Side-chain edits to a minibinder against a Hoeflea LexA family protein

The target was a LexA family protein from Hoeflea, possibly a single domain of it: METIGKRLATARENAGYRSAREAAETLQWTYSTYASHENGARIPKIHTVRKYARAFGVNASWLMTGEPKDAKEAVPFEPRDRIGAVPVTGEVQAGHWVEEESFSFHDNSYVPMSPDPQYPPDAQMAFLVRGNSMNRVVQDGDYVIAVRTGHSRDAVENDIVVVRRRIGELAETSLKRLRFVDGAWQLFPDSTDPKFQKPVYLGSIENGDSVEIIARVIGSYRPLE

The starting design was a minibinder of 63 residues: MRETVAYIRRENGRWVVEVGRRRAGDDDPNRLPPLAVRSFDTREEAERWLRENYSDAEIVEVL

Co-folded model of the target and the binder:
Amino acid sequence: METIGKRLATARENAGYRSAREAAETLQWTYSTYASHENGARIPKIHTVRKYARAFGVNASWLMTGEPKDAKEAVPFEPRDRIGAVPVTGEVQAGHWVEEESFSFHDNSYVPMSPDPQYPPDAQMAFLVRGNSMNRVVQDGDYVIAVRTGHSRDAVENDIVVVRRRIGELAETSLKRLRFVDGAWQLFPDSTDPKFQKPVYLGSIENGDSVEIIARVIGSYRPLE
Amino acid sequence: MRETVAYIRRENGRWVVEVGRRRAGDDDPNRLPPLAVRSFDTREEAERWLRENYSDAEIVEVL
């Protein structure tokens, strides 16, 4: 007789996790709790079974009981009644320094696009592009779609990133192209405008300043009206 | 889980923190860009900022 713990291990392996620890760490579950469910020391409650089933891409009924016999065959595709739109979190504009509370957008401003299914929907955000510091890629009035740092792969050379810089109480949010030049990581505009050619150094900081990569750009949206 | 490290150093009378992935030494050809670099007047301020923003980061002193 196959146990729920054995079905969990099967589902985990088929989902590509080599061990219970790898799965728990990747999915941000408490390892001891998950391991006790997989090894049969404890029986998970129904809401926990549904969480595991969703994470491993299997039918919760199968996980609970072993029926139907194919883990994925009876999983209904449940359309999400509300596929979230990507919220507009603010603007990006090189050279525009504001007090941080001045980054106000209404919470109901959205780009009319569904989130990219590769990334968590609540980690995806849009920024309205102002100015021409990236005009070889995006124009004033475009939106960029980005994934919050820590919720996608690490940024690498040639990625476009959203950068927050601070001096005292002032902050600047801008787009930059990430480059490794002359032994240092540098953040470049990508522009035909001679005002926007000077890089920002990531590994060097002057008195009181900060430089942070807050998101990685994964796409853009250009409204034509 | 990716390993996050906060490299803390003194520079010009200030405390500078560089947050990123662990480096395999000074000549690591796979070195990734920092996620953040910030300066502080005191070490206590730097540590508080790390607790608030990068609580999973291992702190490493740099000479």

The site centred on a target strand running from Asp209 to Ile213. The binder's third strand lay alongside it, with Leu35, Val37 and Ser39 making backbone hydrogen bonds to the target's Ile213, Val211 and Asp209, respectively. In the binder loop just before that strand, Pro33 rested against the target's Ala155, Leu178 and Trp185, and Pro34 against Trp185 and Leu202. Nearby, the binder's Arg21 formed a salt bridge with the target's Asp154.

Every structure and binding effect described here was computed, and none was measured. Each variant was built on and compared with the baseline, the best design up to that point, which at first was the starting design.

With R2N/W49N, the predicted association of the binder with the target seemed to hold. Arg2, in the binder's first strand, had made no lasting contact, whereas Asn2 hydrogen bonded to the target's Asp154. Trp49, in the binder's helix, had only grazed the target's Glu212, and Asn49 lost that touch. The binder's Arg38 also gained a salt bridge with Glu212. These new polar contacts brought no net gain, perhaps because exposed polar groups are already well satisfied by water. The baseline stayed.

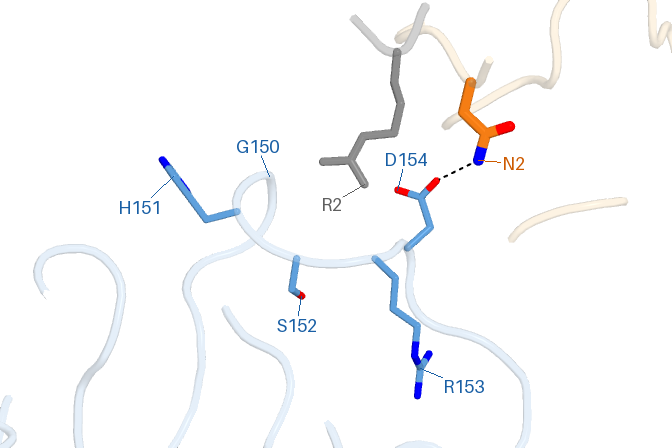
R2N is shown near the target's Gly150 to Asp154, with the old side chain gray, the new one orange and target residues blue. Throughout, dashed lines are the polar contacts of just the one model drawn; the text follows the consensus of the predictions, so the two can differ.

With R14L/L35Y, the model suggested that the binder might well bind just as before. In the binder's second strand, Leu14 brushed the target's Ile205, where Arg14 had held no stable contact. Tyr35 kept the backbone bond that Leu35 had made to Ile213, while its ring lay against the target's Thr149 and it hydrogen bonded to Asp154. The binder's Val37, however, lost its packing on Ile205. Neither edit was kept.

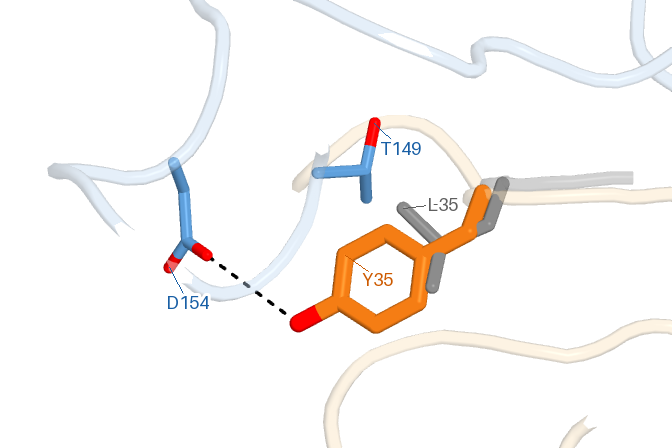
L35Y is shown with the target's Thr149 and Asp154.

For the binder carrying P33G/P34I, the predicted association was strongly disfavored relative to the baseline, and the pair was dropped. Both prolines had sat against the target's Trp185, and without them the model could not place the binder with confidence. Proline restricts the backbone and offers a compact nonpolar ring, so the loop may have lost both its shape and its fit. This variant could not show which edit mattered more.

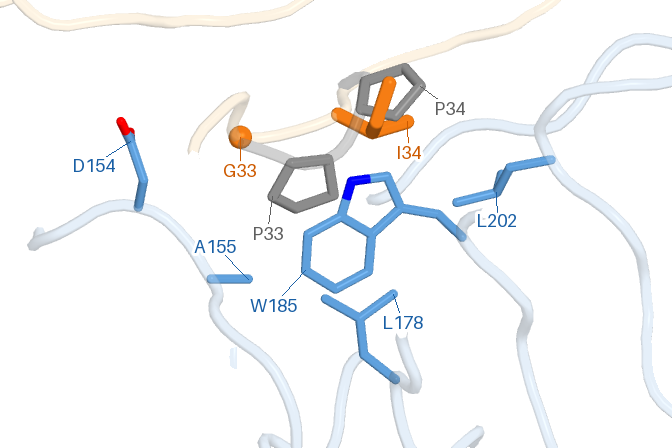
P33G and P34I are shown with the target's Asp154, Ala155, Leu178, Trp185 and Leu202.

From what the model said, L32M/A36Y likely had no effect on binding. Met32 lay against the target's Asp154 as Leu32 had in the binder's loop, and Tyr36 lay against Glu212 as Ala36 had in the strand. The pose shifted, so the large ring was accommodated with some movement but without evident benefit. The baseline was unchanged.

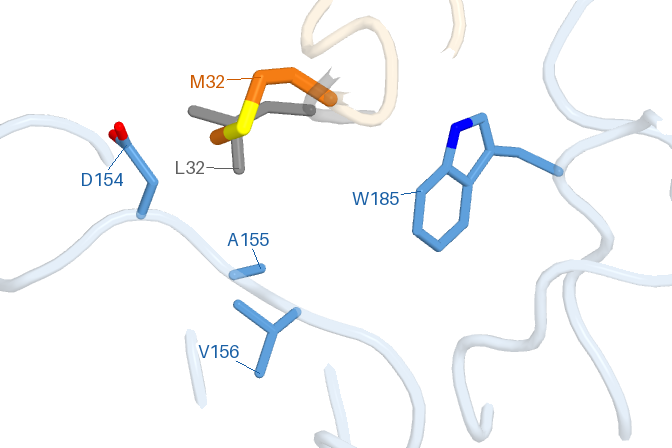
L32M is shown with the target's Asp154, Ala155, Val156 and Trp185.

With V37A, the predicted association seemed to deteriorate sharply, and the edit was rejected. Like Val37, Ala37 touched the target's Ile205 and made the backbone bond to Val211, so the contacts alone did not explain the loss. A reasonable inference was that valine's branched side chain filled the nonpolar space in the middle of the paired strands far better than a methyl group could.

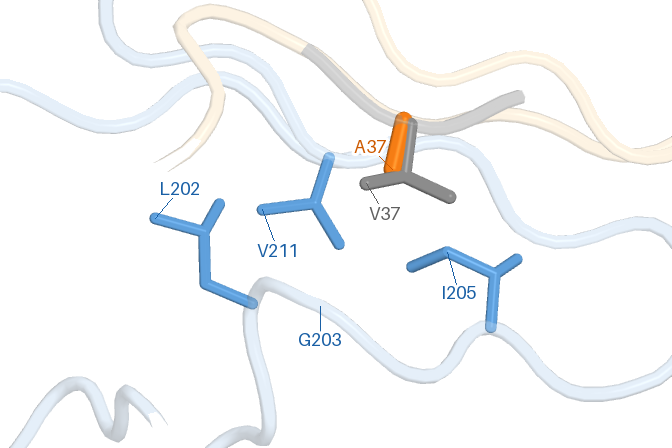
V37A is shown with the target's Leu202, Gly203, Ile205 and Val211.

With L35Y alone, the binder was expected to bind about as avidly as before. Tyr35 again added contact with the target's Thr149 and a hydrogen bond to Asp154 while preserving the backbone bond to Ile213. This time the binder's Pro34 lost its contact with Trp185, which may have offset any benefit. Leu35 stayed in the baseline.

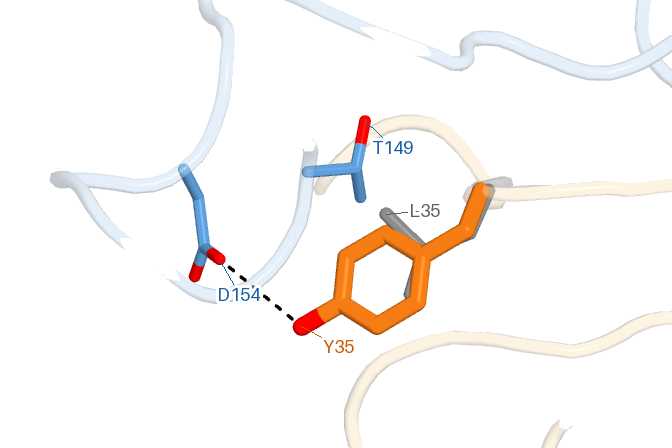
L35Y, as a single edit, is shown with the target's Thr149 and Asp154.

For the binder carrying A36G, the computed association was on par with the baseline. Ala36 had packed against the target's Glu212, whereas Gly36 only skimmed it and Val211. The binder's Val37 gained contact with the target's Gly203 and Ser204. Since both glycine and tyrosine had been tolerated at position 36, its side chain probably contributed little. The edit was not adopted.

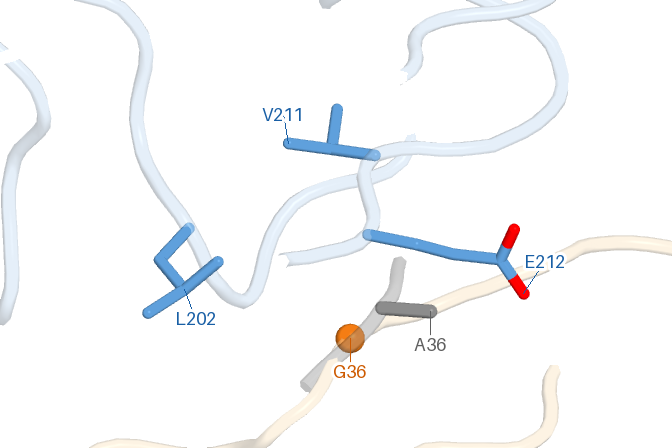
A36G is shown with the target's Leu202, Val211 and Glu212.

According to the model, R21F/P34A likely diminished binding greatly. Phenylalanine could not reproduce the salt bridge from Arg21, in the binder's second strand, to the target's Asp154. Alanine offered less surface than the proline that had lain on Trp185 and Leu202. No reliable pose emerged, and either edit could have been responsible. Both were discarded.

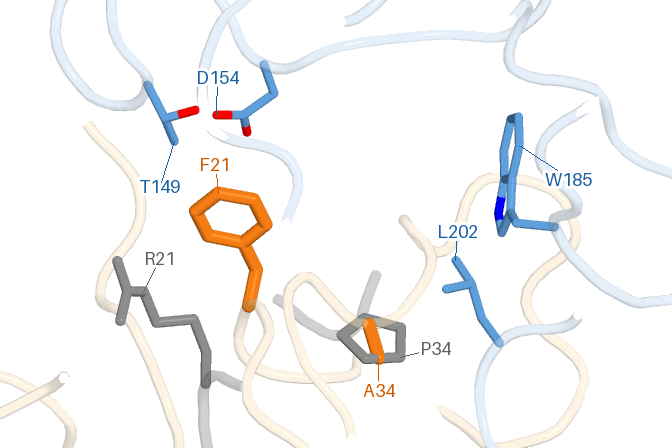
R21F and P34A are shown with the target's Thr149, Asp154, Trp185 and Leu202.

With P34H, the predicted association seemed to deteriorate severely. Once more the binder found no dependable placement, and here the change at position 34 was enough by itself. The larger, more polar histidine presumably could neither hold the loop as proline had nor match its fit against the target's Trp185 and Leu202. Pro34 was retained.

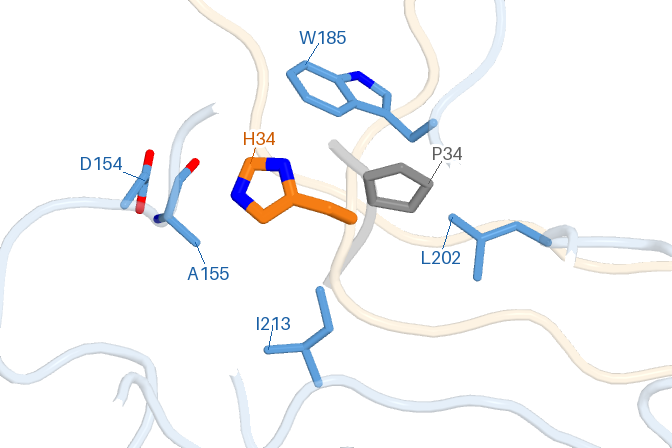
P34H is shown with the target's Asp154, Ala155, Trp185, Leu202 and Ile213.

With R14Y/R21Q, the prediction was that the binder might well bind less avidly. Unlike Arg14, Tyr14 engaged the target, hydrogen bonding to the backbone of Ile205 and resting on Asn207. Gln21, being uncharged, gave up the salt bridge and only faintly touched Asp154, although the binder's Arg23 now paired with that aspartate. The loss of Arg21 was a plausible cause, but it was not tested alone. The baseline stood.

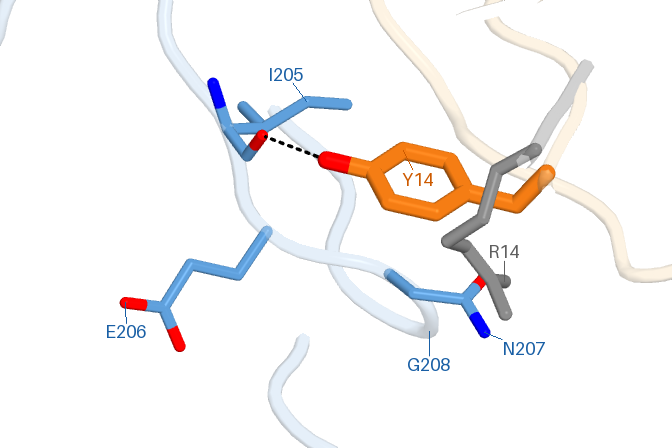
R14Y is shown with the target's Ile205, Glu206, Asn207 and Gly208.

For the binder carrying R2L/E18R, the predicted association was favored over the baseline. Neither original residue had held a steady contact with the target. Leu2 now lightly touched Asp154, and Arg18, in the binder's second strand, hydrogen bonded to the backbone of Gly203, a natural role for a long side chain rich in donors. The pose shifted, the binder's Asn30 gained a backbone hydrogen bond with Trp185, and Val37 added packing on Gly203 and Ser204. The two edits together became the new baseline.

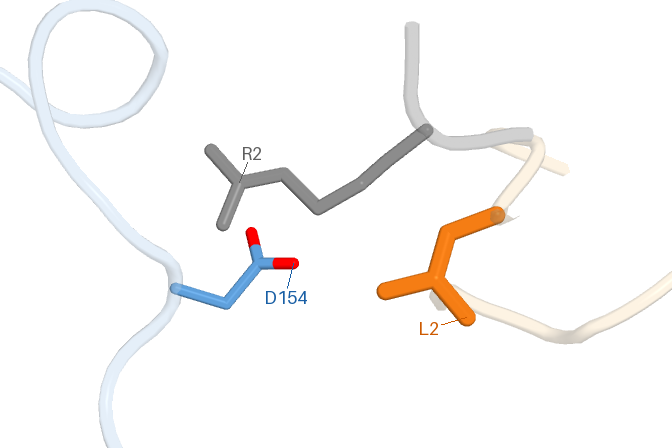
R2L is shown with the target's Asp154, the old binder being laid onto the new pose.

From what the model said, L2R, which restored the original arginine while leaving Arg18 in place, likely diminished binding by a large margin. The faint touch on the target's Asp154 vanished. Farther away, the binder's Val16 came off Ile205, and Val37 lost its packing on Ser204 and Val211. Leu2 therefore mattered in this background, more than its own contact could explain. It may have acted indirectly, by steadying the binder's sheet or its seating on the target. Leu2 was kept.

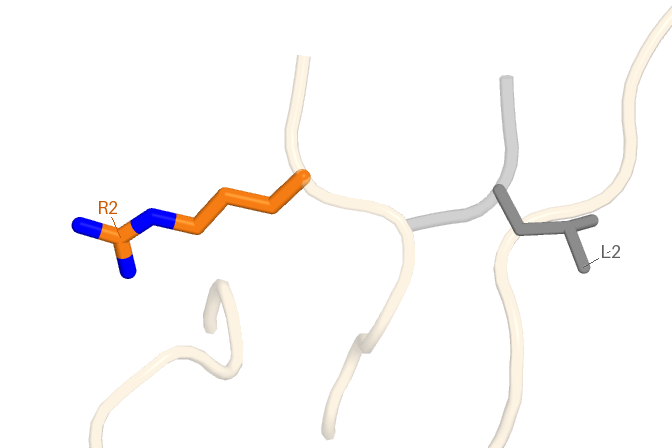
L2R is shown with the old binder laid onto the new pose and no target residue near enough to draw.

With L2R/P33I, the predicted association seemed to deteriorate, plainly but less than with L2R alone. Arg2 grazed the target's Asp154 much as Leu2 had. Ile33 lay against Asp154, leaving the surface of Leu178 and Trp185 that Pro33 had covered. The pose shifted, and the binder's Leu32 replaced Asn30 in the backbone bond with Trp185. Because L2R was already costly, this result did not show that Pro33 was essential. Neither edit was carried forward.

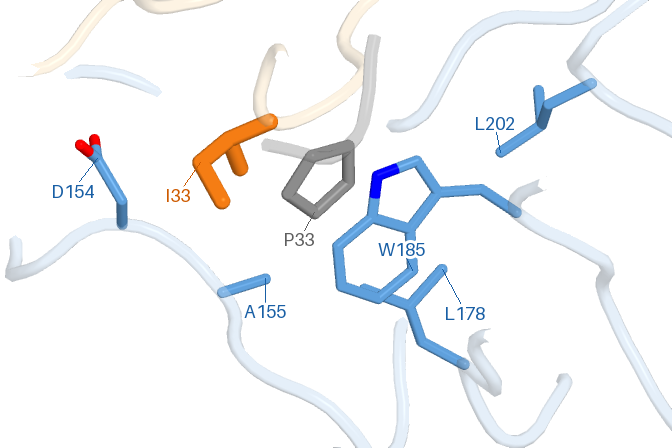
P33I is shown with the target's Asp154, Ala155, Leu178, Trp185 and Leu202.

With S39Q, the model indicated that the binder might well bind more avidly. Ser39, at the end of the paired stretch, had hydrogen bonded only to the backbone of the target's Asp209. Gln39 kept the backbone pairing, hydrogen bonded to the Asp209 side chain, and packed against both Asp209 and Ile205. Its extra length probably let it cover nonpolar surface while offering an amide to the carboxylate. The edit joined R2L/E18R in the baseline.

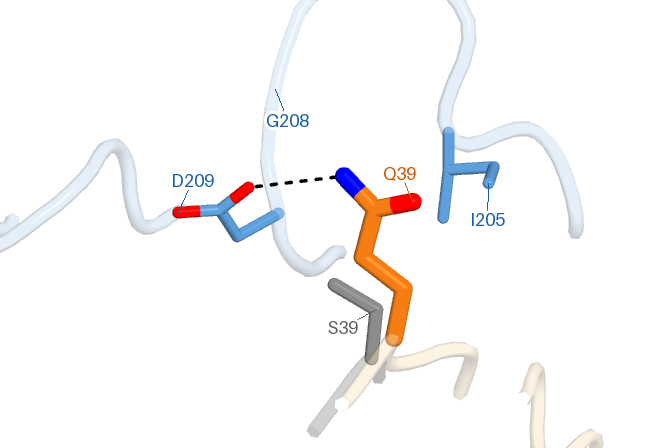
S39Q is shown with the target's Ile205, Gly208 and Asp209.

For the binder carrying P34I, the predicted association was heavily disfavored relative to the baseline. Ile34 touched the target's Gly203 and no longer rested on Trp185 and Leu202. A nonpolar side chain was thus not sufficient here. Together with the alanine and histidine variants, this suggested that the site depended on proline's particular ring and backbone geometry. The edit was rejected.

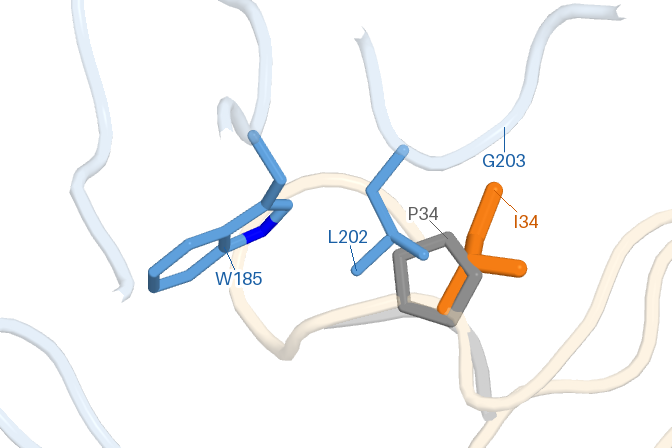
P34I is shown with the target's Trp185, Leu202 and Gly203.

The best design overall carried R2L/E18R/S39Q. It was predicted to bind far better than the starting design, with a confidently modelled interface: MLETVAYIRRENGRWVVRVGRRRAGDDDPNRLPPLAVRQFDTREEAERWLRENYSDAEIVEVL

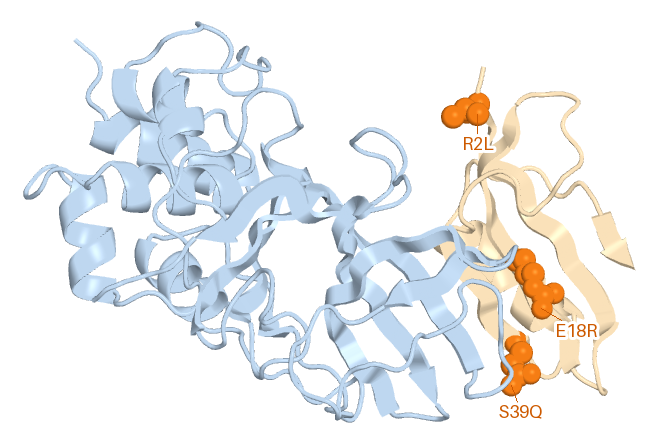
The whole final complex is shown with the target pale blue, the binder pale orange and the side chains that differ from the start as orange spheres.

For this target, the predictions favored a binder strand paired through positions 35, 37 and 39 with the target's Ile213, Val211 and Asp209. Along it they favored a branched nonpolar valine at 37, packed on Ile205 and Val211, and a long, polar glutamine at 39. In the preceding loop they favored proline at 34, against Trp185 and Leu202. Leucine at binder position 2 was preferred to arginine, in company with an Arg18 that reached the target's Gly203 backbone, although Arg18's own contribution was never isolated. Keeping the binder's Arg21 opposite Asp154, and Pro33 on Leu178 and Trp185, looked prudent on weaker evidence. Binder positions 32, 35 and 36 tolerated the side chains tried, and added hydrogen bonds to Asp154 brought no predicted gain. The changes to avoid were replacing Pro34, shrinking Val37 and returning arginine to position 2.